Researcher: This site on an AcrR family transcriptional regulator from Micrococcales mixes greasy and aromatic side chains with arginines, so a binder has to cover nonpolar surface while accommodating charge. We start from a three-helix minibinder.

Target: MSLIKDDGNDADAPEPDAPAPKHRRRGEDLEIALLDAAWEEFKAVGFYDLTIDAVAQRAGTSRAVLYRRWPGKVELVAAAARHVILKGRGPAPEPTGSLREDLIEMMRWANRTDVRTLIDATQHVGIYLAGEGLTFADIRQLFMQGRPVRSFSPIELAVQRGEVDPRNVTARTASLPFDLFRHEVILNAQPLSDETINEIVDDIVLPLLTRKRDDA

Starting binder: MKEILKRIMEHAEEIGEMVEDPFKYNAAMETYLAIAALIIAFGGDMSEEEVIKILDKEFEELKEELRS

Predicted starting complex, target first:
């Protein structure tokens, strides 16, 4: 709980002549620093060795400040992960009018995440699902069932522009760019190189989506 | 079906109702599922009720981020 905080000092602090937005953002800046410290500690020692005390020490704050927001290390690491994923990815790309550019930019955007943590989490979820007699396909089917179909907009826009014959668009071909992306991440435990992204788009996805359909 | 999976499905359905843009929907779903995966992976010694409480809190935080 941070009742009395500003840009300057704690006790007897003179009110700095700082802009009002900076003073109103001090609590937000503290939270970001705490989550960054938690993420750095998690990367350094792993989940089981991580302690609230060590995170507080790294952040230059007290254990009590952390406990008010995150009573346990699962809560703290989850909040830190949310912060890092959202910060690292940034805003989704805007359409460019080119299917090729849109696919590449979307893969680059997806590539801006902490790949190692995502892989570790996916493996643990897979183990949990297997214990329940379920697969990732079962979960995906439950999430998609009963929902209005929403097409991935770069492919939809490319069909509208005449760049893609709609007969080339199926559930399989529409998901293929992400399927290949996820496969590479799982295999290599690293972000995709630009060369790999270009290969996926130029050598596989574009030829498949833009192929000519013969009537004979 | 476990109560954890039911709650994750409820959260996923709510994301679909909140987010119209397919790009932003996919990003929100990937973010939520990554967070849920971490909670499940590291909450193995916790009860289902405790895991669900953490999932609920993180989902509320994600909704705040989606609104801003």

Modeller: Every structure and binding effect here is a computed estimate, not a measurement.

Researcher: The binder's E61, in helix 3, rests against target R82. After E61P, does it attach better?

Modeller: No, it is predicted to attach less well. Proline still touches R82, but it removes a negative charge near that arginine and probably disrupts the helix.

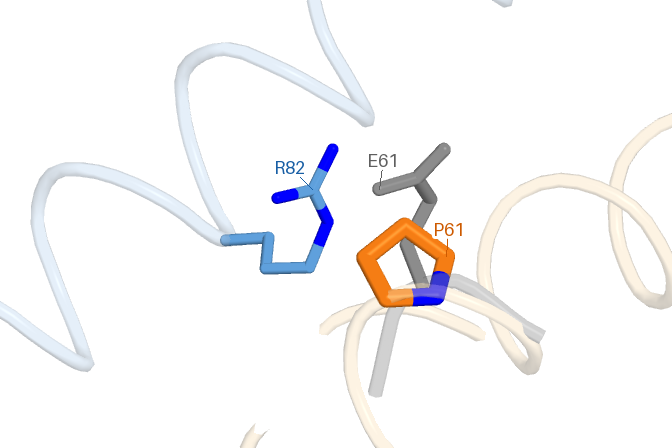
E61P beside target R82, with the old side chain gray, the new one orange and target residues blue. In every panel, a dashed line is a polar contact in that particular model; a bond that most other predictions lack is treated as absent in the text.

Researcher: Binder M9, in helix 1, lies against target L142. Does M9K tighten or loosen binding?

Modeller: Neither, in the prediction. Lysine keeps the L142 contact, perhaps through its hydrocarbon stem, and binder N26 gains a hydrogen bond to the backbone of target S151.

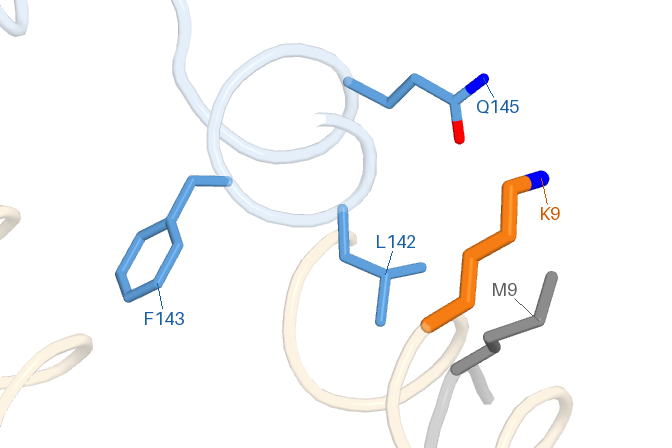
M9K with target L142, F143 and Q145.

Researcher: Is M9V, at that same L142 contact, an improvement or a regression?

Modeller: It is predicted to perform on par. Valine also reaches L142, suggesting that this contact needs no particular side chain. We keep the starting design.

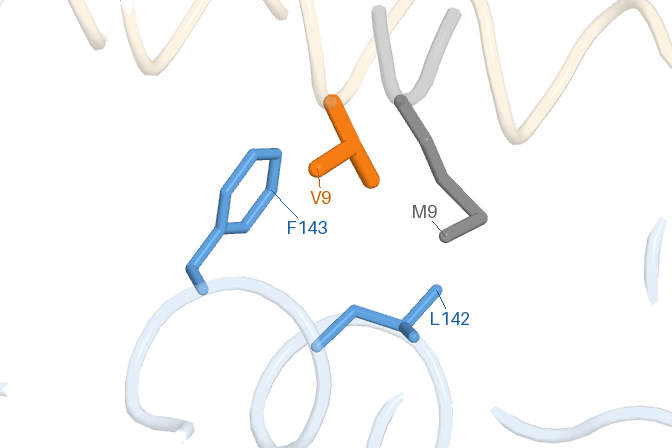
M9V with target L142 and F143.

Researcher: In helix 2, binder A34 grazes target I85 and A121, and I40 meets Y128. Binder E58 lies against A78 and A79 and forms a salt bridge with R82. Do A34G, I40F and E58R improve affinity?

Modeller: No, predicted affinity drops sharply, and there is no reliable pose to inspect. Glycine could weaken the helix, phenylalanine could crowd Y128, and arginine could repel R82, but their effects cannot be separated.

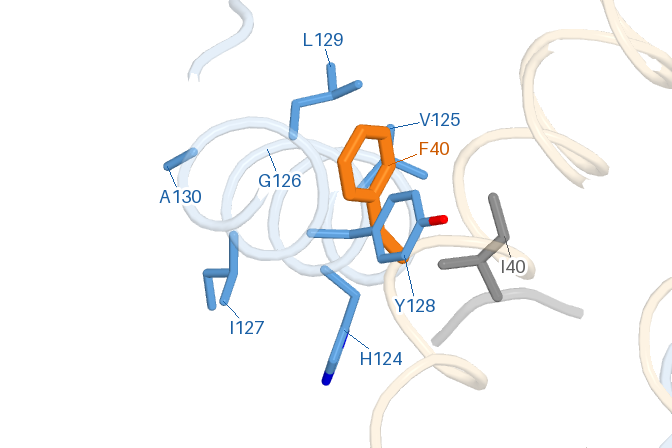
I40F laid onto the earlier pose, near target H124, Y128 and L129.

Researcher: In helix 2, binder K24 has no lasting contact, M29 brushes target F143, and I35 rests on R82. After K24E, M29L and I35V, how well does it bind?

Modeller: Better, by the prediction. E24 lies against target A92 and W109, L29 against F143, and V35 against both A78 and R82. Binder T31 gains a hydrogen bond to target R89. Closer nonpolar fit and less positive charge near the arginines may both help, though no single substitution can be credited. All three carry forward in the best design so far.

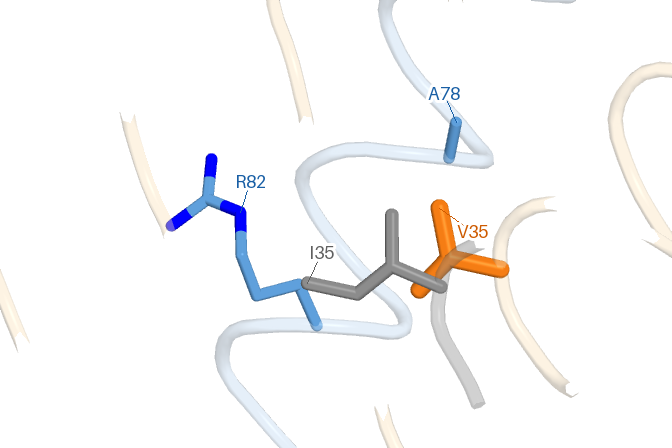
I35V with target A78 and R82.

Researcher: Binder F23 now sits in a pocket of target M106, M107, A110, F152, P177, F178 and F181. Binder Y25 touches target R147, and binder F42 meets the target's own F42 and F47. Tell me if F23G, Y25F and F42Y compromise binding.

Modeller: Yes, predicted binding is compromised, and the pose shifts. Binder F25 and Y42 keep their partners, but G23 only skims target S153. The emptied pocket is the likeliest cause.

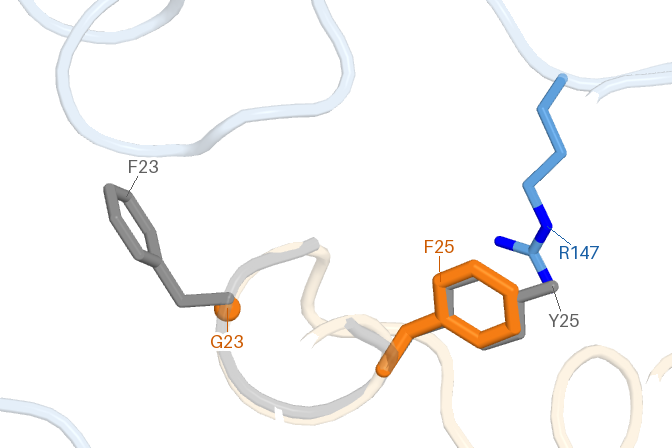
F23G and Y25F near target R147, with the old binder laid onto the new pose.

Researcher: With Y25F alone, changing the ring beside target R147, does the binder attach better?

Modeller: No, it is predicted to attach about as before. The ring moves onto target F143. The hydroxyl seems dispensable, which points to the other substitutions in the previous mutant.

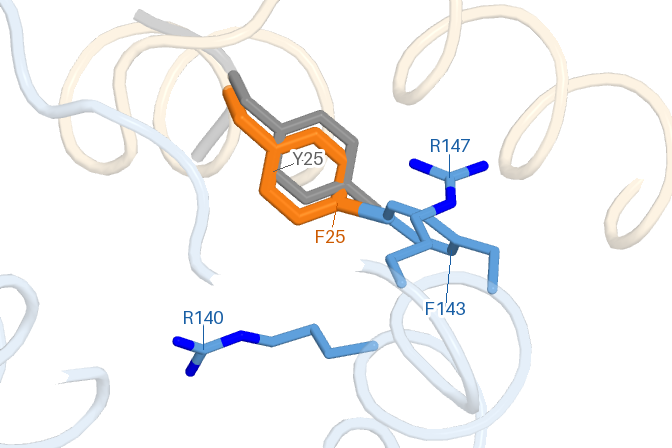
Y25F with target R140, F143 and R147.

Researcher: Binder A12 just reaches target L142, G16's backbone hydrogen-bonds to R147, and L29 lies against F143. Do A12V, G16T and L29E tighten or loosen binding?

Modeller: They loosen it, by the look of the prediction. The pose shifts, V12 and T16 only graze target R147 and R150 respectively, and binder L5 leaves target L129 and L134. E29 gains a salt bridge to R147, which apparently cannot offset the lost contacts.

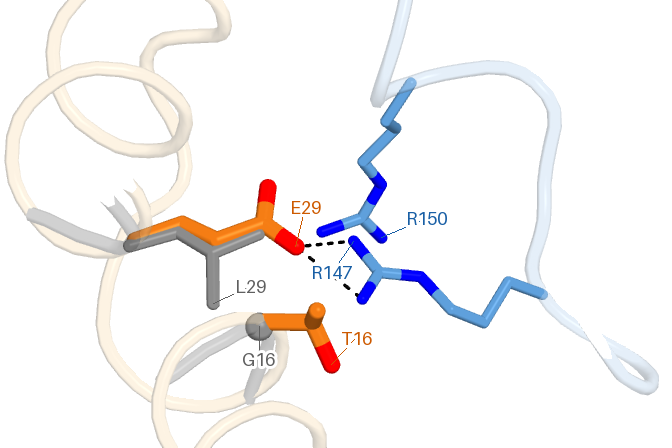
L29E and G16T near target R147 and R150, with the old binder laid onto the new pose.

Researcher: Binder M1 touches target E132 and makes a backbone hydrogen bond to Y128. Is M1Q an improvement or a regression?

Modeller: Neither; it is computed to be on par. Glutamine lies against Y128 and keeps the bond, which presumably depends little on the side chain.

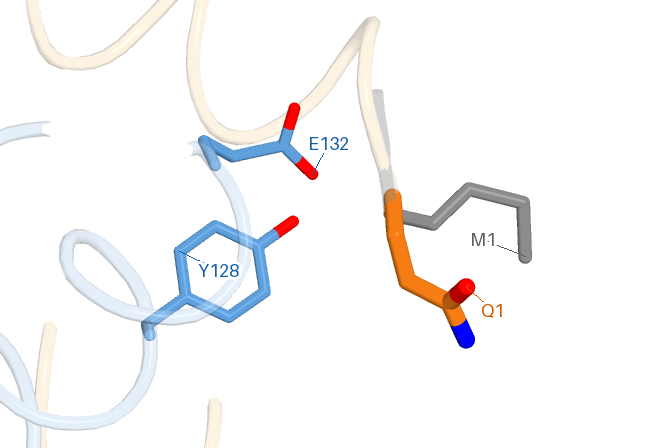
M1Q with target Y128 and E132.

Researcher: Binder F23 fills its pocket, F42 meets target F42 and F47, and E61 touches R82. Do F23G, F42Y and E61K improve affinity?

Modeller: No, predicted affinity drops. Y42 adds contact with target Y48 and a hydrogen bond to D120, but G23 holds nothing, and K61 puts positive charge beside R82. Those costs probably outweigh the gain; the tyrosine's own effect remains unknown.

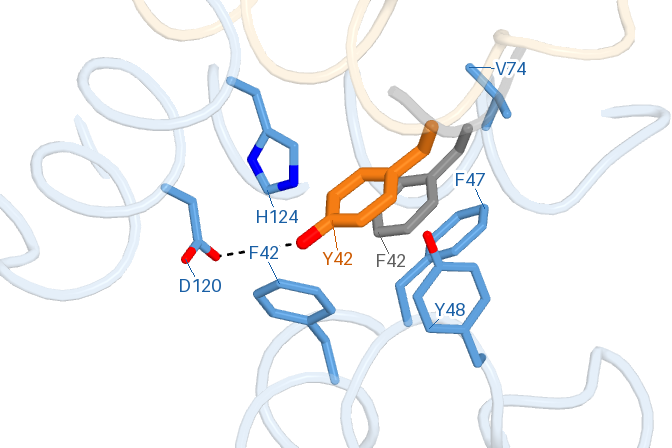
F42Y with target F42, F47, Y48 and D120.

Researcher: Take M1Y beside target Y128 and E132, F23Q in the pocket, and F42M beside target F42 and F47. How well does this mutant bind?

Modeller: Much less well, according to the prediction, and in a shifted pose. Y1 adds target L134, M42 trades target F42 for V74 and V77, and Q23 leaves the pocket for S153. A polar amide probably suits that greasy cavity poorly, though losing the ring at position 42 may also matter.

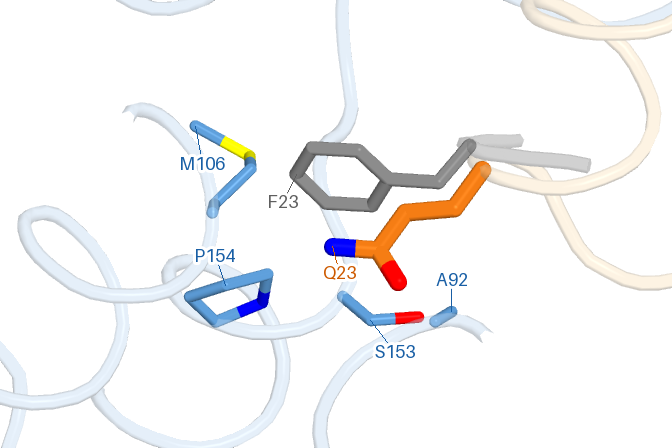
F23Q near target M106 and S153, with the old binder laid onto the new pose.

Researcher: Tell me if F23L alone, in that same pocket, compromises binding.

Modeller: Yes, predicted binding suffers. Leucine keeps target M106, F152 and F178 and adds P93 and W109, but loses M107, A110, P177 and F181. Being hydrophobic seems insufficient: the pocket appears to want the ring's reach and flat shape.

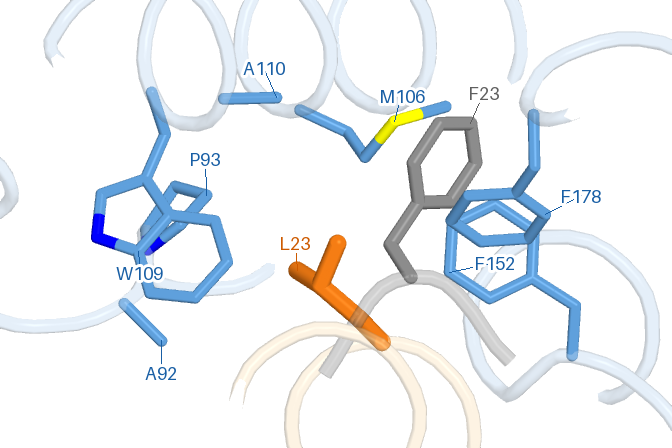
F23L with target M106, W109, F152 and F178.

Researcher: Binder E65, near the end of helix 3, rests on target L86. After E65H, does it attach better?

Modeller: Yes, it is predicted to attach better. Histidine keeps the contact, and a mostly uncharged ring may suit leucine better than a carboxylate does. Binder M9 and A12 also gain contact with target F143, a distant change with no obvious explanation. This becomes the best design so far.

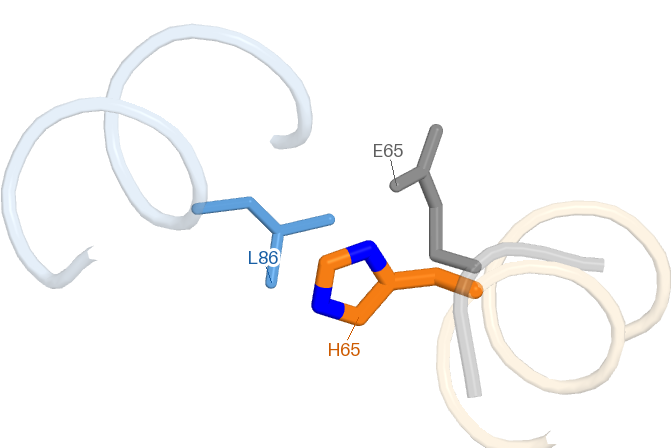
E65H with target L86.

Researcher: Binder P22 starts helix 2 against target V149, F152 and F178. G43, in a loop, brushes V74, and E58 pairs with R82. Do P22V, G43Y and E58Q tighten or loosen binding?

Modeller: The prediction is that they loosen it. V22 gains a backbone hydrogen bond to target S151 but loses V149 and F178, Y43 still hardly reaches V74, and Q58 replaces the salt bridge with a hydrogen bond. Poorer packing, weaker charge pairing or a strained loop could each contribute.

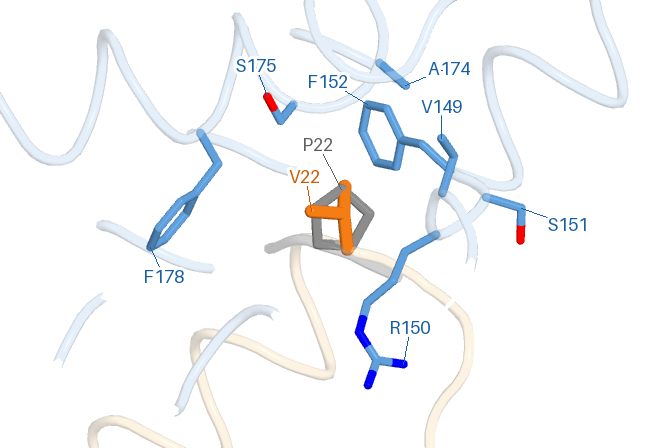
P22V with target V149, S151, F152 and F178.

Researcher: Binder V35 nestles against target A78 and R82. Is V35E an improvement or a regression?

Modeller: A large predicted regression. Glutamate forms a salt bridge with R82 but loses A78, and binder N26 loses its hydrogen bond to target R182. This spot takes isoleucine or valine, so burying a charge there probably costs more than the bridge repays.

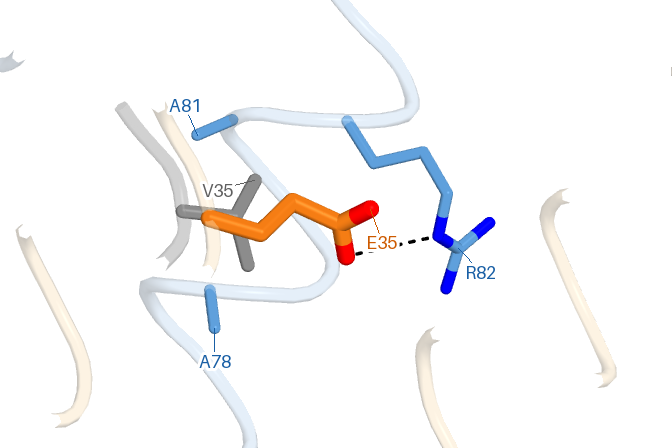
V35E with target A78, A81 and R82.

Researcher: Binder E20, in a loop, forms a salt bridge with target R150 and touches S151. L29 now lies against R140, and I40 against Y128. Do E20D, L29M and I40L improve affinity?

Modeller: No, predicted affinity is steady. D20 keeps the bridge and L40 keeps Y128, while M29 has no stable partner. Preserving each side chain's character is apparently enough here. None is carried forward.

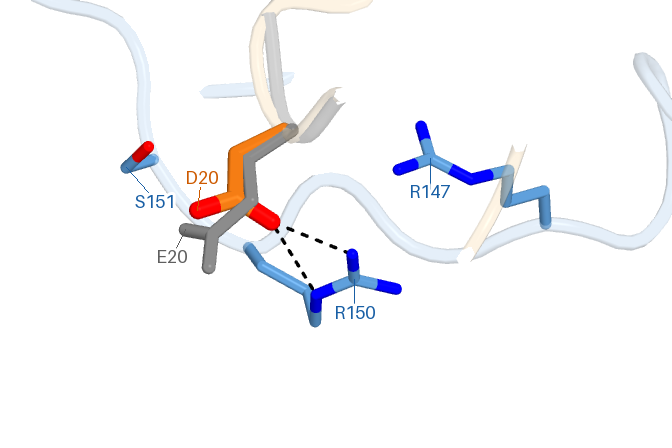
E20D with target R147, R150 and S151.

Researcher: Binder M9 now lies against target I139 and F143. After M9Y, how well does it bind?

Modeller: Probably less well, the prediction says. Tyrosine gives up both for L142, and binder F23 loses target A110. Lysine and valine are tolerated in the starting design, so the trouble may be the ring's bulk in this later arrangement.

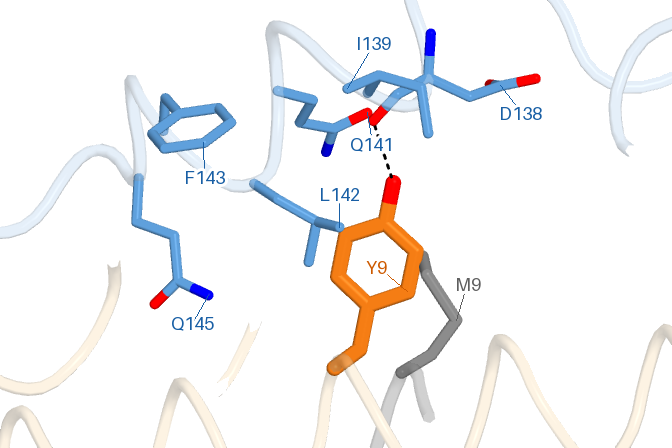
M9Y with target I139, L142 and F143.

Researcher: Which design is best overall?

Modeller: The one carrying K24E, M29L, I35V and E65H. It is predicted to bind far better than the start, with a confidently modelled interface.

Final binder: MKEILKRIMEHAEEIGEMVEDPFEYNAALETYLAVAALIIAFGGDMSEEEVIKILDKEFEELKEHLRS

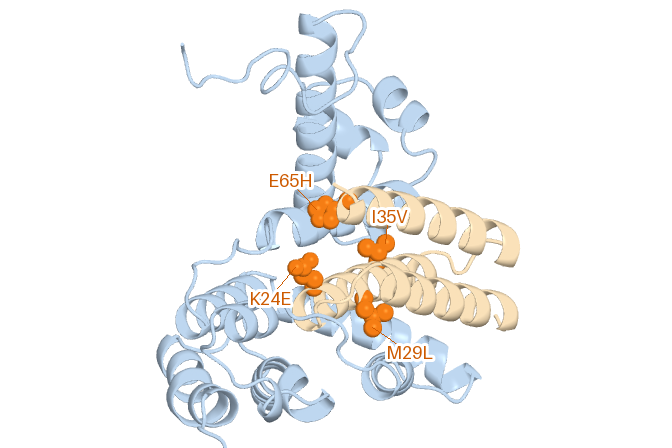
The final complex, with the target pale blue, the binder pale orange and the side chains that differ from the start as orange spheres.

Researcher: What does this target want from a binder?

Modeller: The predictions favor phenylalanine at binder position 23, filling the pocket around target M106, F152 and F178. They favor a compact nonpolar residue at 35 against A78 and R82, and histidine over glutamate at 65 against L86.

With less certainty, they favor keeping binder P22 beside the pocket, an aromatic ring at 42 against target F42 and F47, and an aliphatic residue at 40 against Y128. Acidic residues suit 58 and 61 near R82, and 20 near R150. Binder E24 and L29 have support only together with V35, while positions 1 and 25 allow some variation.

The predictions argue against a smaller or polar residue at 23, tyrosine at 9 and proline within helix 3, and probably against positive charge facing R82. They also warn against giving up nonpolar packing for a salt bridge, most clearly at 35.